The surface this binder covers is an exposed β-strand and a neighboring helix on a β-hydroxyacyl-ACP dehydratase from unclassified Elusimicrobiota. The binder is an 81-residue minibinder.

Target sequence: MNTLKHDAAAGLKDFASPRKGEIEAVFLFPSELAVFSGHFPGRPIVPGILELEMVRAVMERFTGAALRLVSVEKAKFLREVKPGDRILLSLSFTSSGGRFSVKGKSSVGEEKAAQIELTLESEKVNIP

Starting binder: MPRIERKRLEVNGEEVEVIIIYFDDGDIYLFVTFDDGEHLFIHVRKGDDDIELSVKPSSDPENLDKYFDKLFDIILEVLER

Structure prediction before any mutation:
């Protein structure tokens, strides 16, 4: 319902799968996004919640399926990321029964920004 | 010795109950209960240069999406004290 999922998808500039179970993606977020007005006036940053959405956005684009967030196994935030930074996201994943175990590492230049491990699952179609 | 607190927070117009356990090593565990009776277990560790977290829903089926927009607000409220 929030624009966060939309913002993450819109920030995805390119991705490719160099090997099975691996994805490299590039993100860039313009400073105009609504998420930055709340984080923080005069000092906008990419919040950790948006970095989690980045991982989901790549997996949804790669799989072509809607994926719900089951759990956050690990999210480690090492440094702030700012609007306009080019963010490299490297993912590896395994899958079984429509459930994905995803590990992601983000960086800006040569500096590590976050390490994220998520469990995602294909959305069920049983909505009345 | 771990310190235990209980707080009631209002997040996006919903009241949540949070049991917070502070360990001497900087680990913080949150047991969050929402109005609908669902629970989240959150572990936060604040290191010298980083913050690490994990979030596990306790309900069946597991579904963090339902509470995702409230998750970081809850964590921030607890860390501000």
């Amino acid at each position: 319902m929030n624009t966060l999922k939309h913002d993450a998808a819109a920030g995805l500039k390119d991705f490719a799968s160099p090997r099975k179970g691996e994805i490299e993606a590039v993100f860039l977020f313009p400073s105009e996004l609504a998420v930055f007005s709340g984080h923080f006036p005069g000092r906008p940053i990419v919040p950790g919640i948006l970095e989690l959405e980045m991982v989901r956005a790549v997996m949804e684009r790669f799989t072509g399926a809607a994926l719900r967030l089951v759990s956050v196994e690990k999210a480690k935030f090492l440094r702030e990321v700012k609007p306009g930074d080019r963010i490299l996201l490297s993912l590896s994943f395994t899958s079984s029964g429509g459930r994905f175990s995803v590990k992601g590492k983000s960086s800006v230049g040569e500096e590590k920004a976050a390490q994220i491990e998520l469990t995602l699952e294909s959305e069920k179609v049983n909505i009345p | 010795m771990p310190r235990i607190e209980r707080k009631r927070l209002e997040v996006n117009g919903e009241e949540v109950e949070v049991i917070i356990i502070y360990f001497d090593d900087g680990d913080i565990y949150l047991f969050v209960t929402f109005d609908d009776g669902e629970h989240l277990f959150i572990h936060v560790r604040k290191g010298d240069d980083d913050i690490e977290l994990s979030v596990k829903p306790s309900s069946d089926p597991e579904n963090l999406d339902k509470y995702f927009d409230k998750l970081f607000d809850i964590i921030l409220e607890v860390l501000e004290r």

The binder's fifth strand pairs with the target's strand, with backbone hydrogen bonds from Ile51, Leu53 and Val55 to target Phe77, Ala75 and Val72. The binder's helix lays Phe68 and Phe72 against target Ile49, Leu52 and their neighbors. All structures and binding effects here are computed, not measured. Each variant carries one or more swaps in the binder and is compared with the current lead, initially the starting design.

Glu52→Arg has a strongly negative predicted effect. The glutamate lies against target Lys74 and Lys76, and with arginine no reliable binding pose emerges. Placing a positive charge beside these lysines probably causes repulsion.

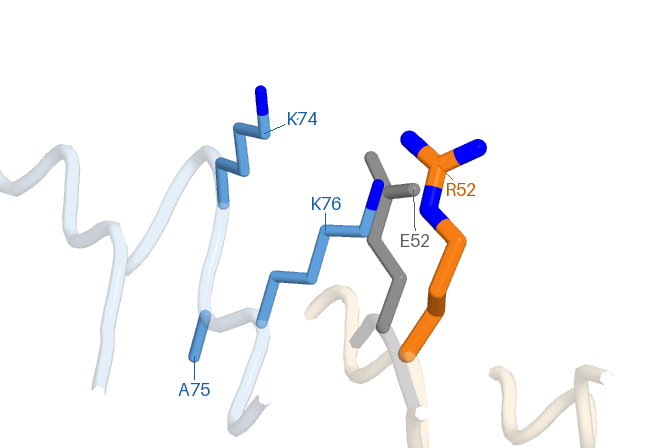
Glu52→Arg beside target Lys74, Ala75 and Lys76, with the old side chain gray, the new one orange and target residues blue. Dashes in these pictures mark polar contacts in a single prediction; a bond that most other predictions lack is treated as absent in the text.

Glu52→Arg + Pro57→Asp + Leu64→Lys is expected to reduce affinity sharply, and its placement is uncertain. In the lead, Pro57 touches target Ser71, and Leu64 touches target Leu69 and Ser71. Arg52 is very costly alone, so this says little about the other two swaps.

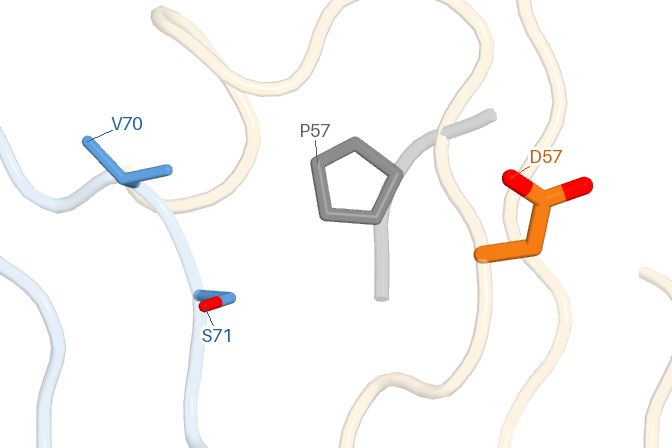
Pro57→Asp near target Val70 and Ser71, with the variant laid onto the earlier design's pose.

For Asp50→Ile, the predicted effect is negative. The loop aspartate contacts target Leu78 and forms a salt bridge with target Lys76, while the variant has no dependable pose. Isoleucine cannot pair with the lysine and may suit the loop's shape less well.

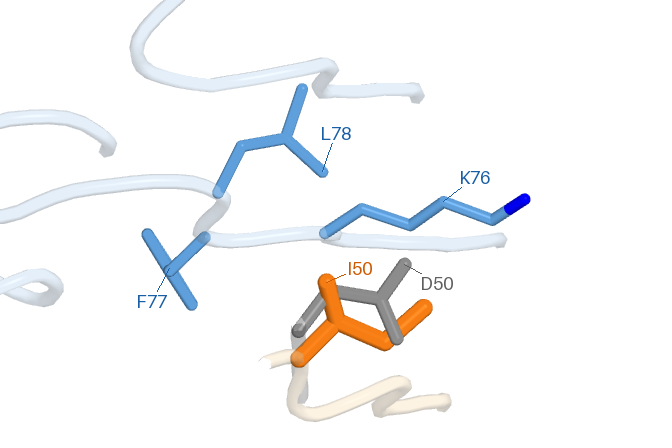
Asp50→Ile near target Lys76, Phe77 and Leu78.

Ser54→Pro should greatly reduce affinity, according to the prediction. Serine only grazes target Val72 and Glu73, yet with proline the complex cannot be placed with confidence. Proline lacks a backbone NH and restricts backbone angles, so it likely distorts the pairing strand.

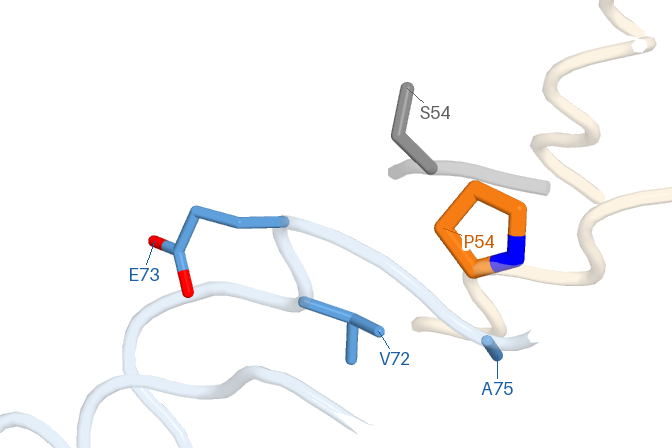
Ser54→Pro near target Val72, Glu73 and Ala75.

Glu52→Asp is expected to reduce affinity, and leaves the pose unresolved. The charge facing target Lys74 and Lys76 is unchanged, which suggests that glutamate's longer reach or greater tolerance of strand geometry also matters.

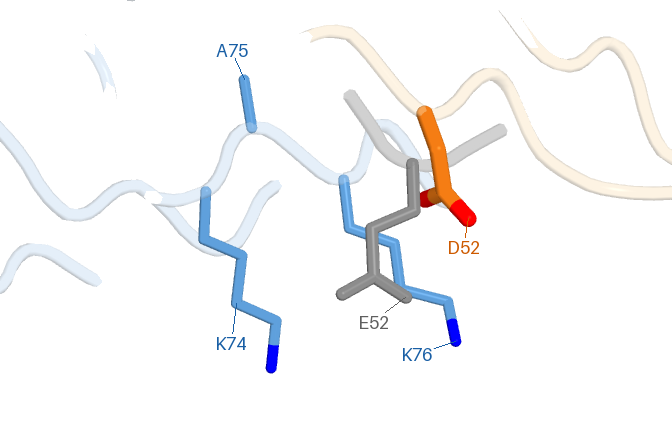
Glu52→Asp beside target Lys74, Ala75 and Lys76.

With Leu64→Glu, the predicted effect is negative and no clear pose is found. Leucine rests against target Leu69 and Ser71 and makes a backbone hydrogen bond to the former. A carboxylate is probably a poor substitute at this partly nonpolar spot.

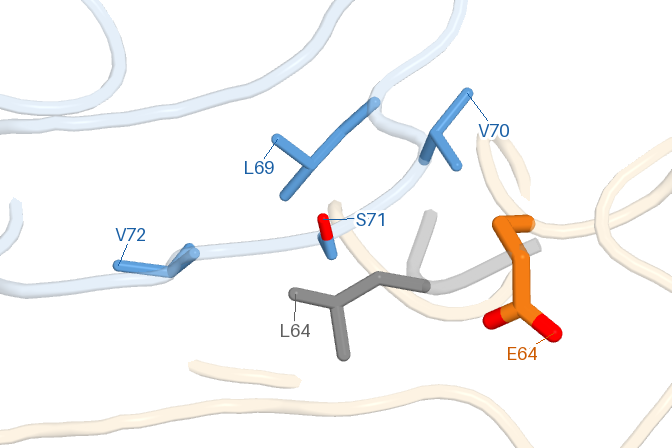
Leu64→Glu near target Leu69, Val70, Ser71 and Val72.

Asp49→Trp is expected to reduce affinity. Aspartate brushes target Phe77 and Leu78, and the much larger ring does no more than brush target Lys76 and Leu78. The binder shifts, losing Glu52's contact with target Lys74 and Glu62's hydrogen bond to target Arg68. The added bulk apparently finds no pocket.

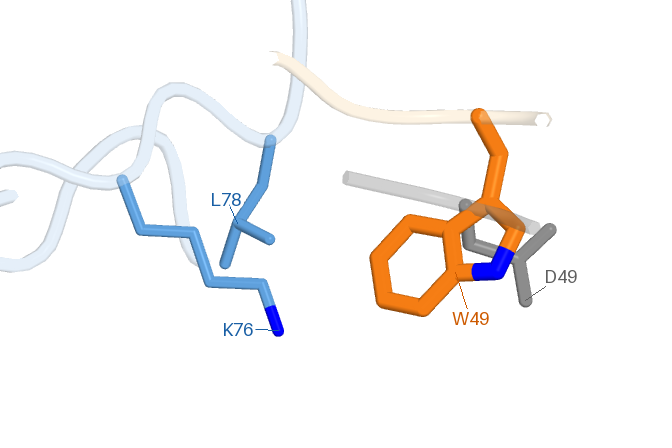
Asp49→Trp near target Lys76 and Leu78.

Asp50→Leu + Leu53→Glu + Asp65→Glu has a large negative predicted effect, with no trustworthy pose. The swaps remove the acid paired with target Lys76, put a charge where leucine meets target Ala75, and lengthen the side chain that forms a salt bridge with target Arg56. Any of these could contribute.

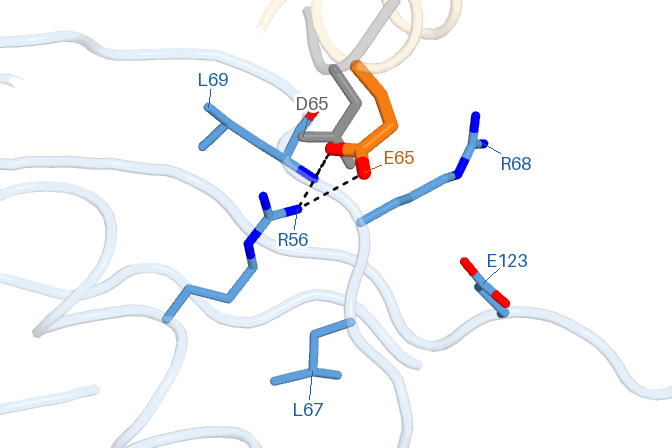
Asp65→Glu among target Arg56, Leu67, Arg68, Leu69 and Glu123.

Val55→Ile is expected to enhance affinity, and the variant becomes the current lead. Isoleucine keeps both the backbone hydrogen bond and the contact with target Val72. Nearby, Ile51 gains contact with target Ile45, Leu53 reaches target Phe77 and Glu52 forms a salt bridge with target Lys76, though Asp50 leaves target Leu78 and Glu52 leaves target Lys74. A slightly larger β-branched side chain may seat the strand better.

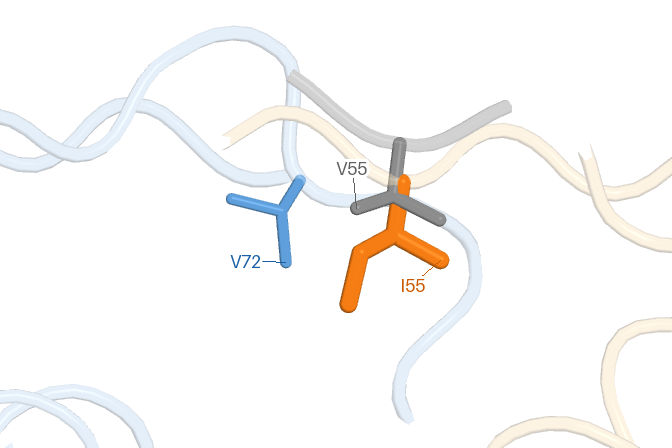
Val55→Ile beside target Val72.

The predicted effect of Glu52→Gly + Pro61→Ala + Phe68→Val is negative. Glycine gives up the salt bridge to target Lys76, and alanine loses proline's contacts with target Arg68 and Val70. Valine only skims the area where phenylalanine presses against target Ile49, Leu52 and Leu69. All three trim the interface, and their shares cannot be separated.

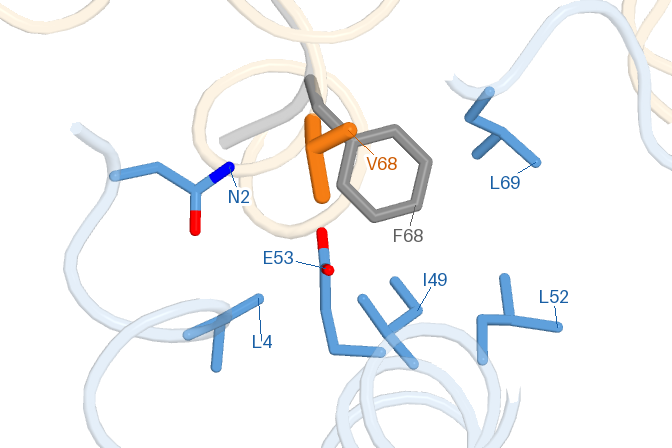
Phe68→Val among target Asn2, Leu4, Ile49, Leu52, Glu53 and Leu69.

Glu62→Thr has a positive predicted effect and is carried forward. In the current lead, glutamate makes only glancing contact with target Arg68, whereas threonine hydrogen-bonds to it. Asp50 also regains target Leu78, and Glu80 meets target Phe40. A short polar group may fit here better than a long, flexible acid.

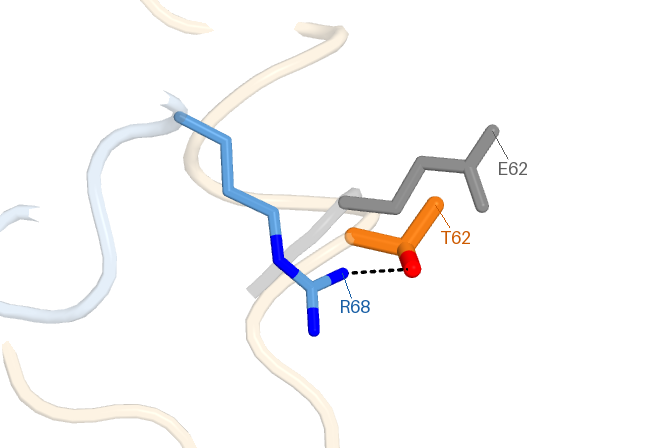
Glu62→Thr beside target Arg68.

Val11→Met + Ile51→Tyr + Phe68→Leu is expected to enhance affinity, so all three swaps join the lead. Position 11 has no stable target contact before or after. Tyrosine keeps the backbone bond to target Phe77 and now rests against that residue instead of target Ile45. Leucine holds target Ile49 and Leu69 but contacts less of the helix than phenylalanine does. The gain belongs to the set, and comes even though Asp50's salt bridge and Thr62's hydrogen bond disappear.

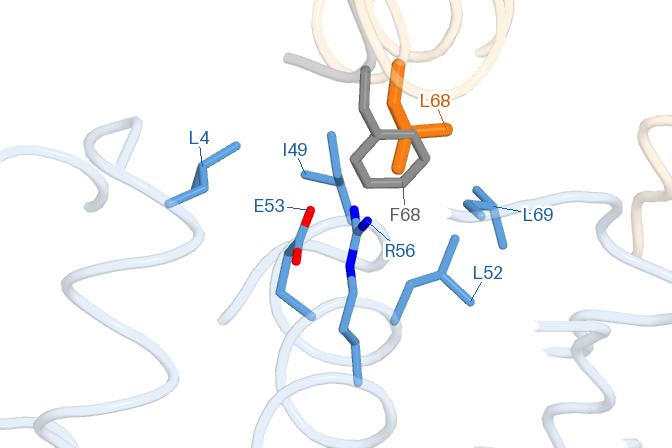
Phe68→Leu among target Leu4, Ile49, Leu52, Glu53, Arg56 and Leu69.

Asp49→Asn leaves predicted affinity about the same, and the lead stands. Both side chains sit at the fringe near target Leu78, so the charge here seems to matter little.

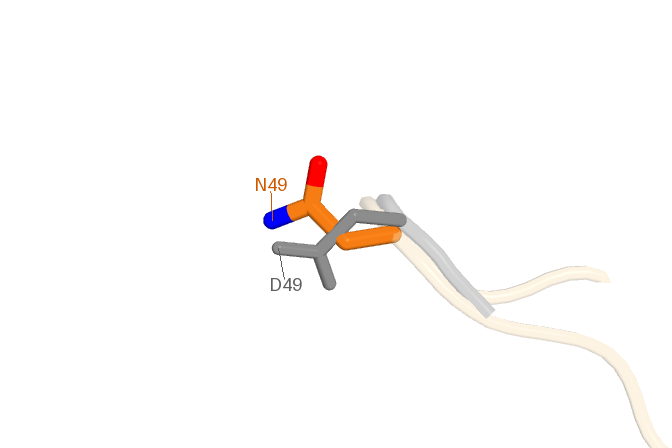
Asp49→Asn, with no target residue close enough to be drawn.

For Asp27→Thr, the predicted effect is neutral and the swap is not kept. Neither residue makes lasting contact with the target. Elsewhere, Asp60 gains a salt bridge to target Arg68, perhaps offset by Asp60 and Asp65 approaching target Glu121 and Glu123, respectively.

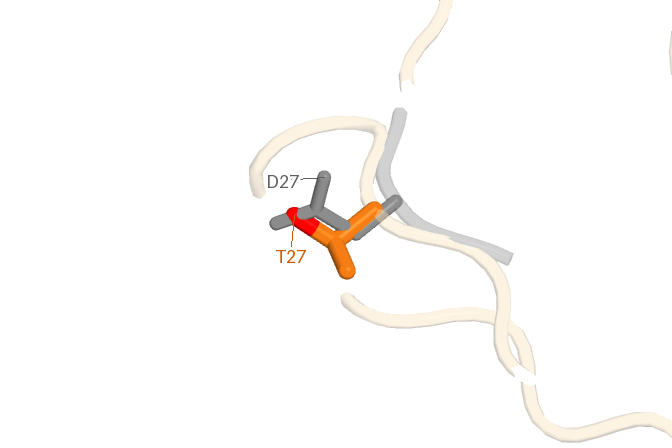
Asp27→Thr, with no target residue near enough to show.

Ser54→Glu makes no appreciable predicted difference and is set aside. Glutamate lies against target Glu73, which serine hardly reaches, but extra contact between like charges may bring no net benefit. Unlike proline, it leaves the backbone free to form a regular strand.

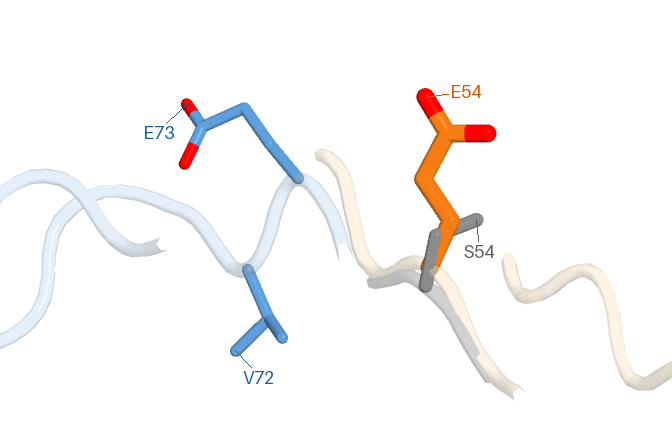
Ser54→Glu near target Val72 and Glu73.

Leu68→Trp is expected to reduce affinity substantially. Tryptophan keeps leucine's contacts with target Ile49 and Leu69, adds target Leu52 and hydrogen-bonds to target Glu53. However, Asp65 no longer sits against target Leu69, nor Phe72 against target Leu52. The ring may be too large to let its neighbors settle, so more contacts at one position need not mean a better interface.

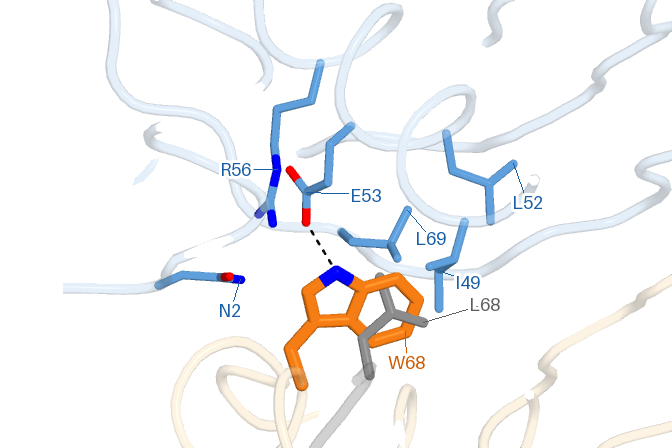
Leu68→Trp among target Asn2, Ile49, Leu52, Glu53, Arg56 and Leu69.

With Phe72→Val, predicted affinity is essentially unchanged, and the lead keeps phenylalanine. Valine retains target Ile49 and picks up target Leu4, but loses target Leu52 and Phe77. Leu53 now reaches that Phe77, and Asp50 and Glu52 form salt bridges with target Lys76, which may compensate.

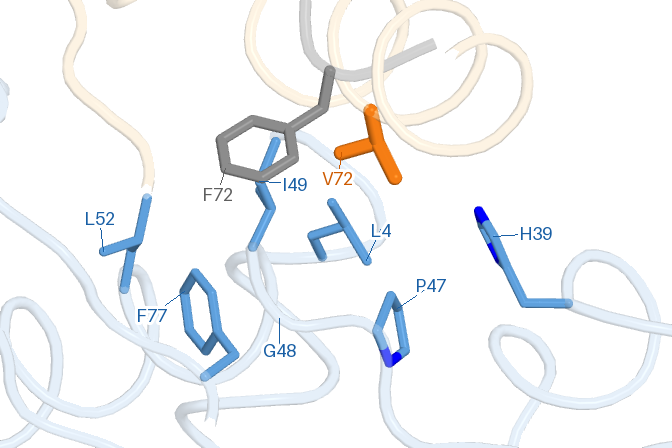
Phe72→Val among target Leu4, His39, Pro47, Gly48, Ile49, Leu52 and Phe77.

The predicted effect of Asp69→Glu is positive, making this variant the current lead. Aspartate scarcely reaches target Leu4 and Ile49, while glutamate settles against both. Its extra methylene probably supplies nonpolar contact while the charge stays exposed to water.

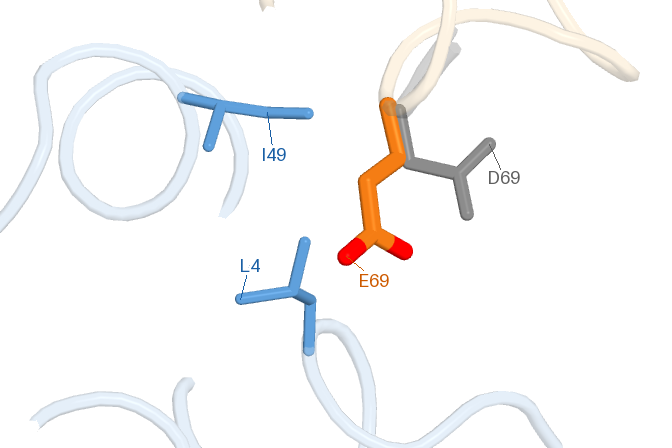
Asp69→Glu beside target Leu4 and Ile49.

Ile55→Gln has a strongly negative predicted effect. The backbone bond and contact with target Val72 survive, but Lys56 loses its salt bridge to target Glu73, Pro57 leaves target Ser71 and Glu69 leaves target Ile49. A polar, unbranched side chain seems to anchor this end of the strand less well than isoleucine.

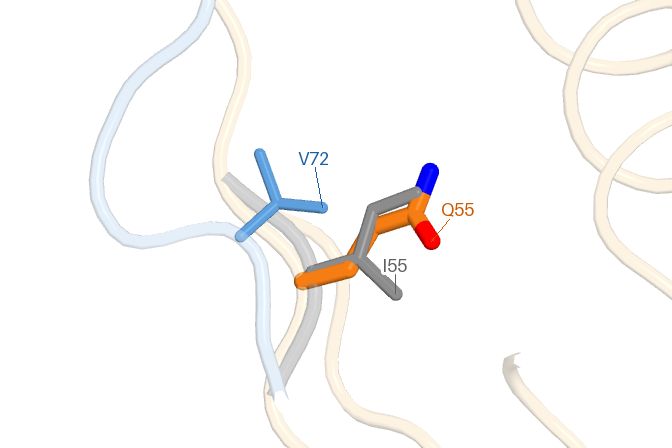
Ile55→Gln beside target Val72.

The best design overall carries Val11→Met + Ile51→Tyr + Val55→Ile + Glu62→Thr + Phe68→Leu + Asp69→Glu. Its interface is modelled with confidence, and it is expected to bind far better than the starting design.

Final binder: MPRIERKRLEMNGEEVEVIIIYFDDGDIYLFVTFDDGEHLFIHVRKGDDDYELSIKPSSDPTNLDKYLEKLFDIILEVLER

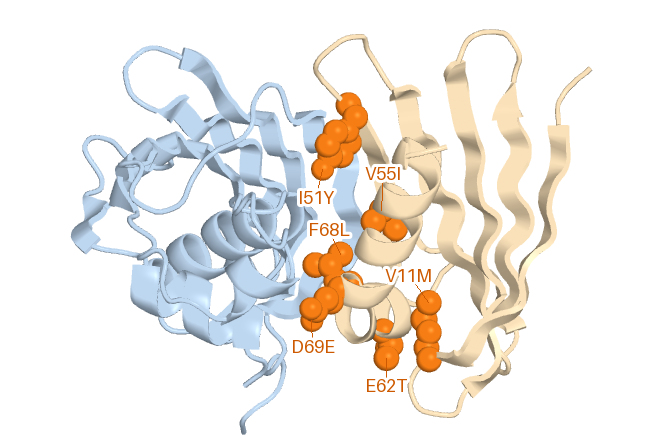
The whole final complex, with the target pale blue, the binder pale orange and side chains that differ from the start as orange spheres.

Against this target, the predictions favor an intact pairing strand, with binder positions 51, 53 and 55 bonded through the backbone to target Phe77, Ala75 and Val72. Position 55 prefers a β-branched hydrophobic residue, isoleucine over valine. Tyr51 and Leu53 fit well, though neither is tested alone. Among the residues tried at 52, glutamate best suits target Lys74 and Lys76. Asp50 is preferred to isoleucine, and Lys56 supplies a salt bridge to target Glu73.

On the binder's helix, the predictions favor leucine at 64 and leucine or phenylalanine at 68, covering the nonpolar patch around target Leu69 and Ile49. Position 72 accepts phenylalanine or valine. Threonine is preferred at 62 and glutamate at 69, while Asp65 pairs with target Arg56 in the best design.

The changes predicted to weaken binding, and so to avoid, are proline at 54, arginine or aspartate at 52, glutamine at 55, glutamate at 64, and tryptophan at 49 or 68.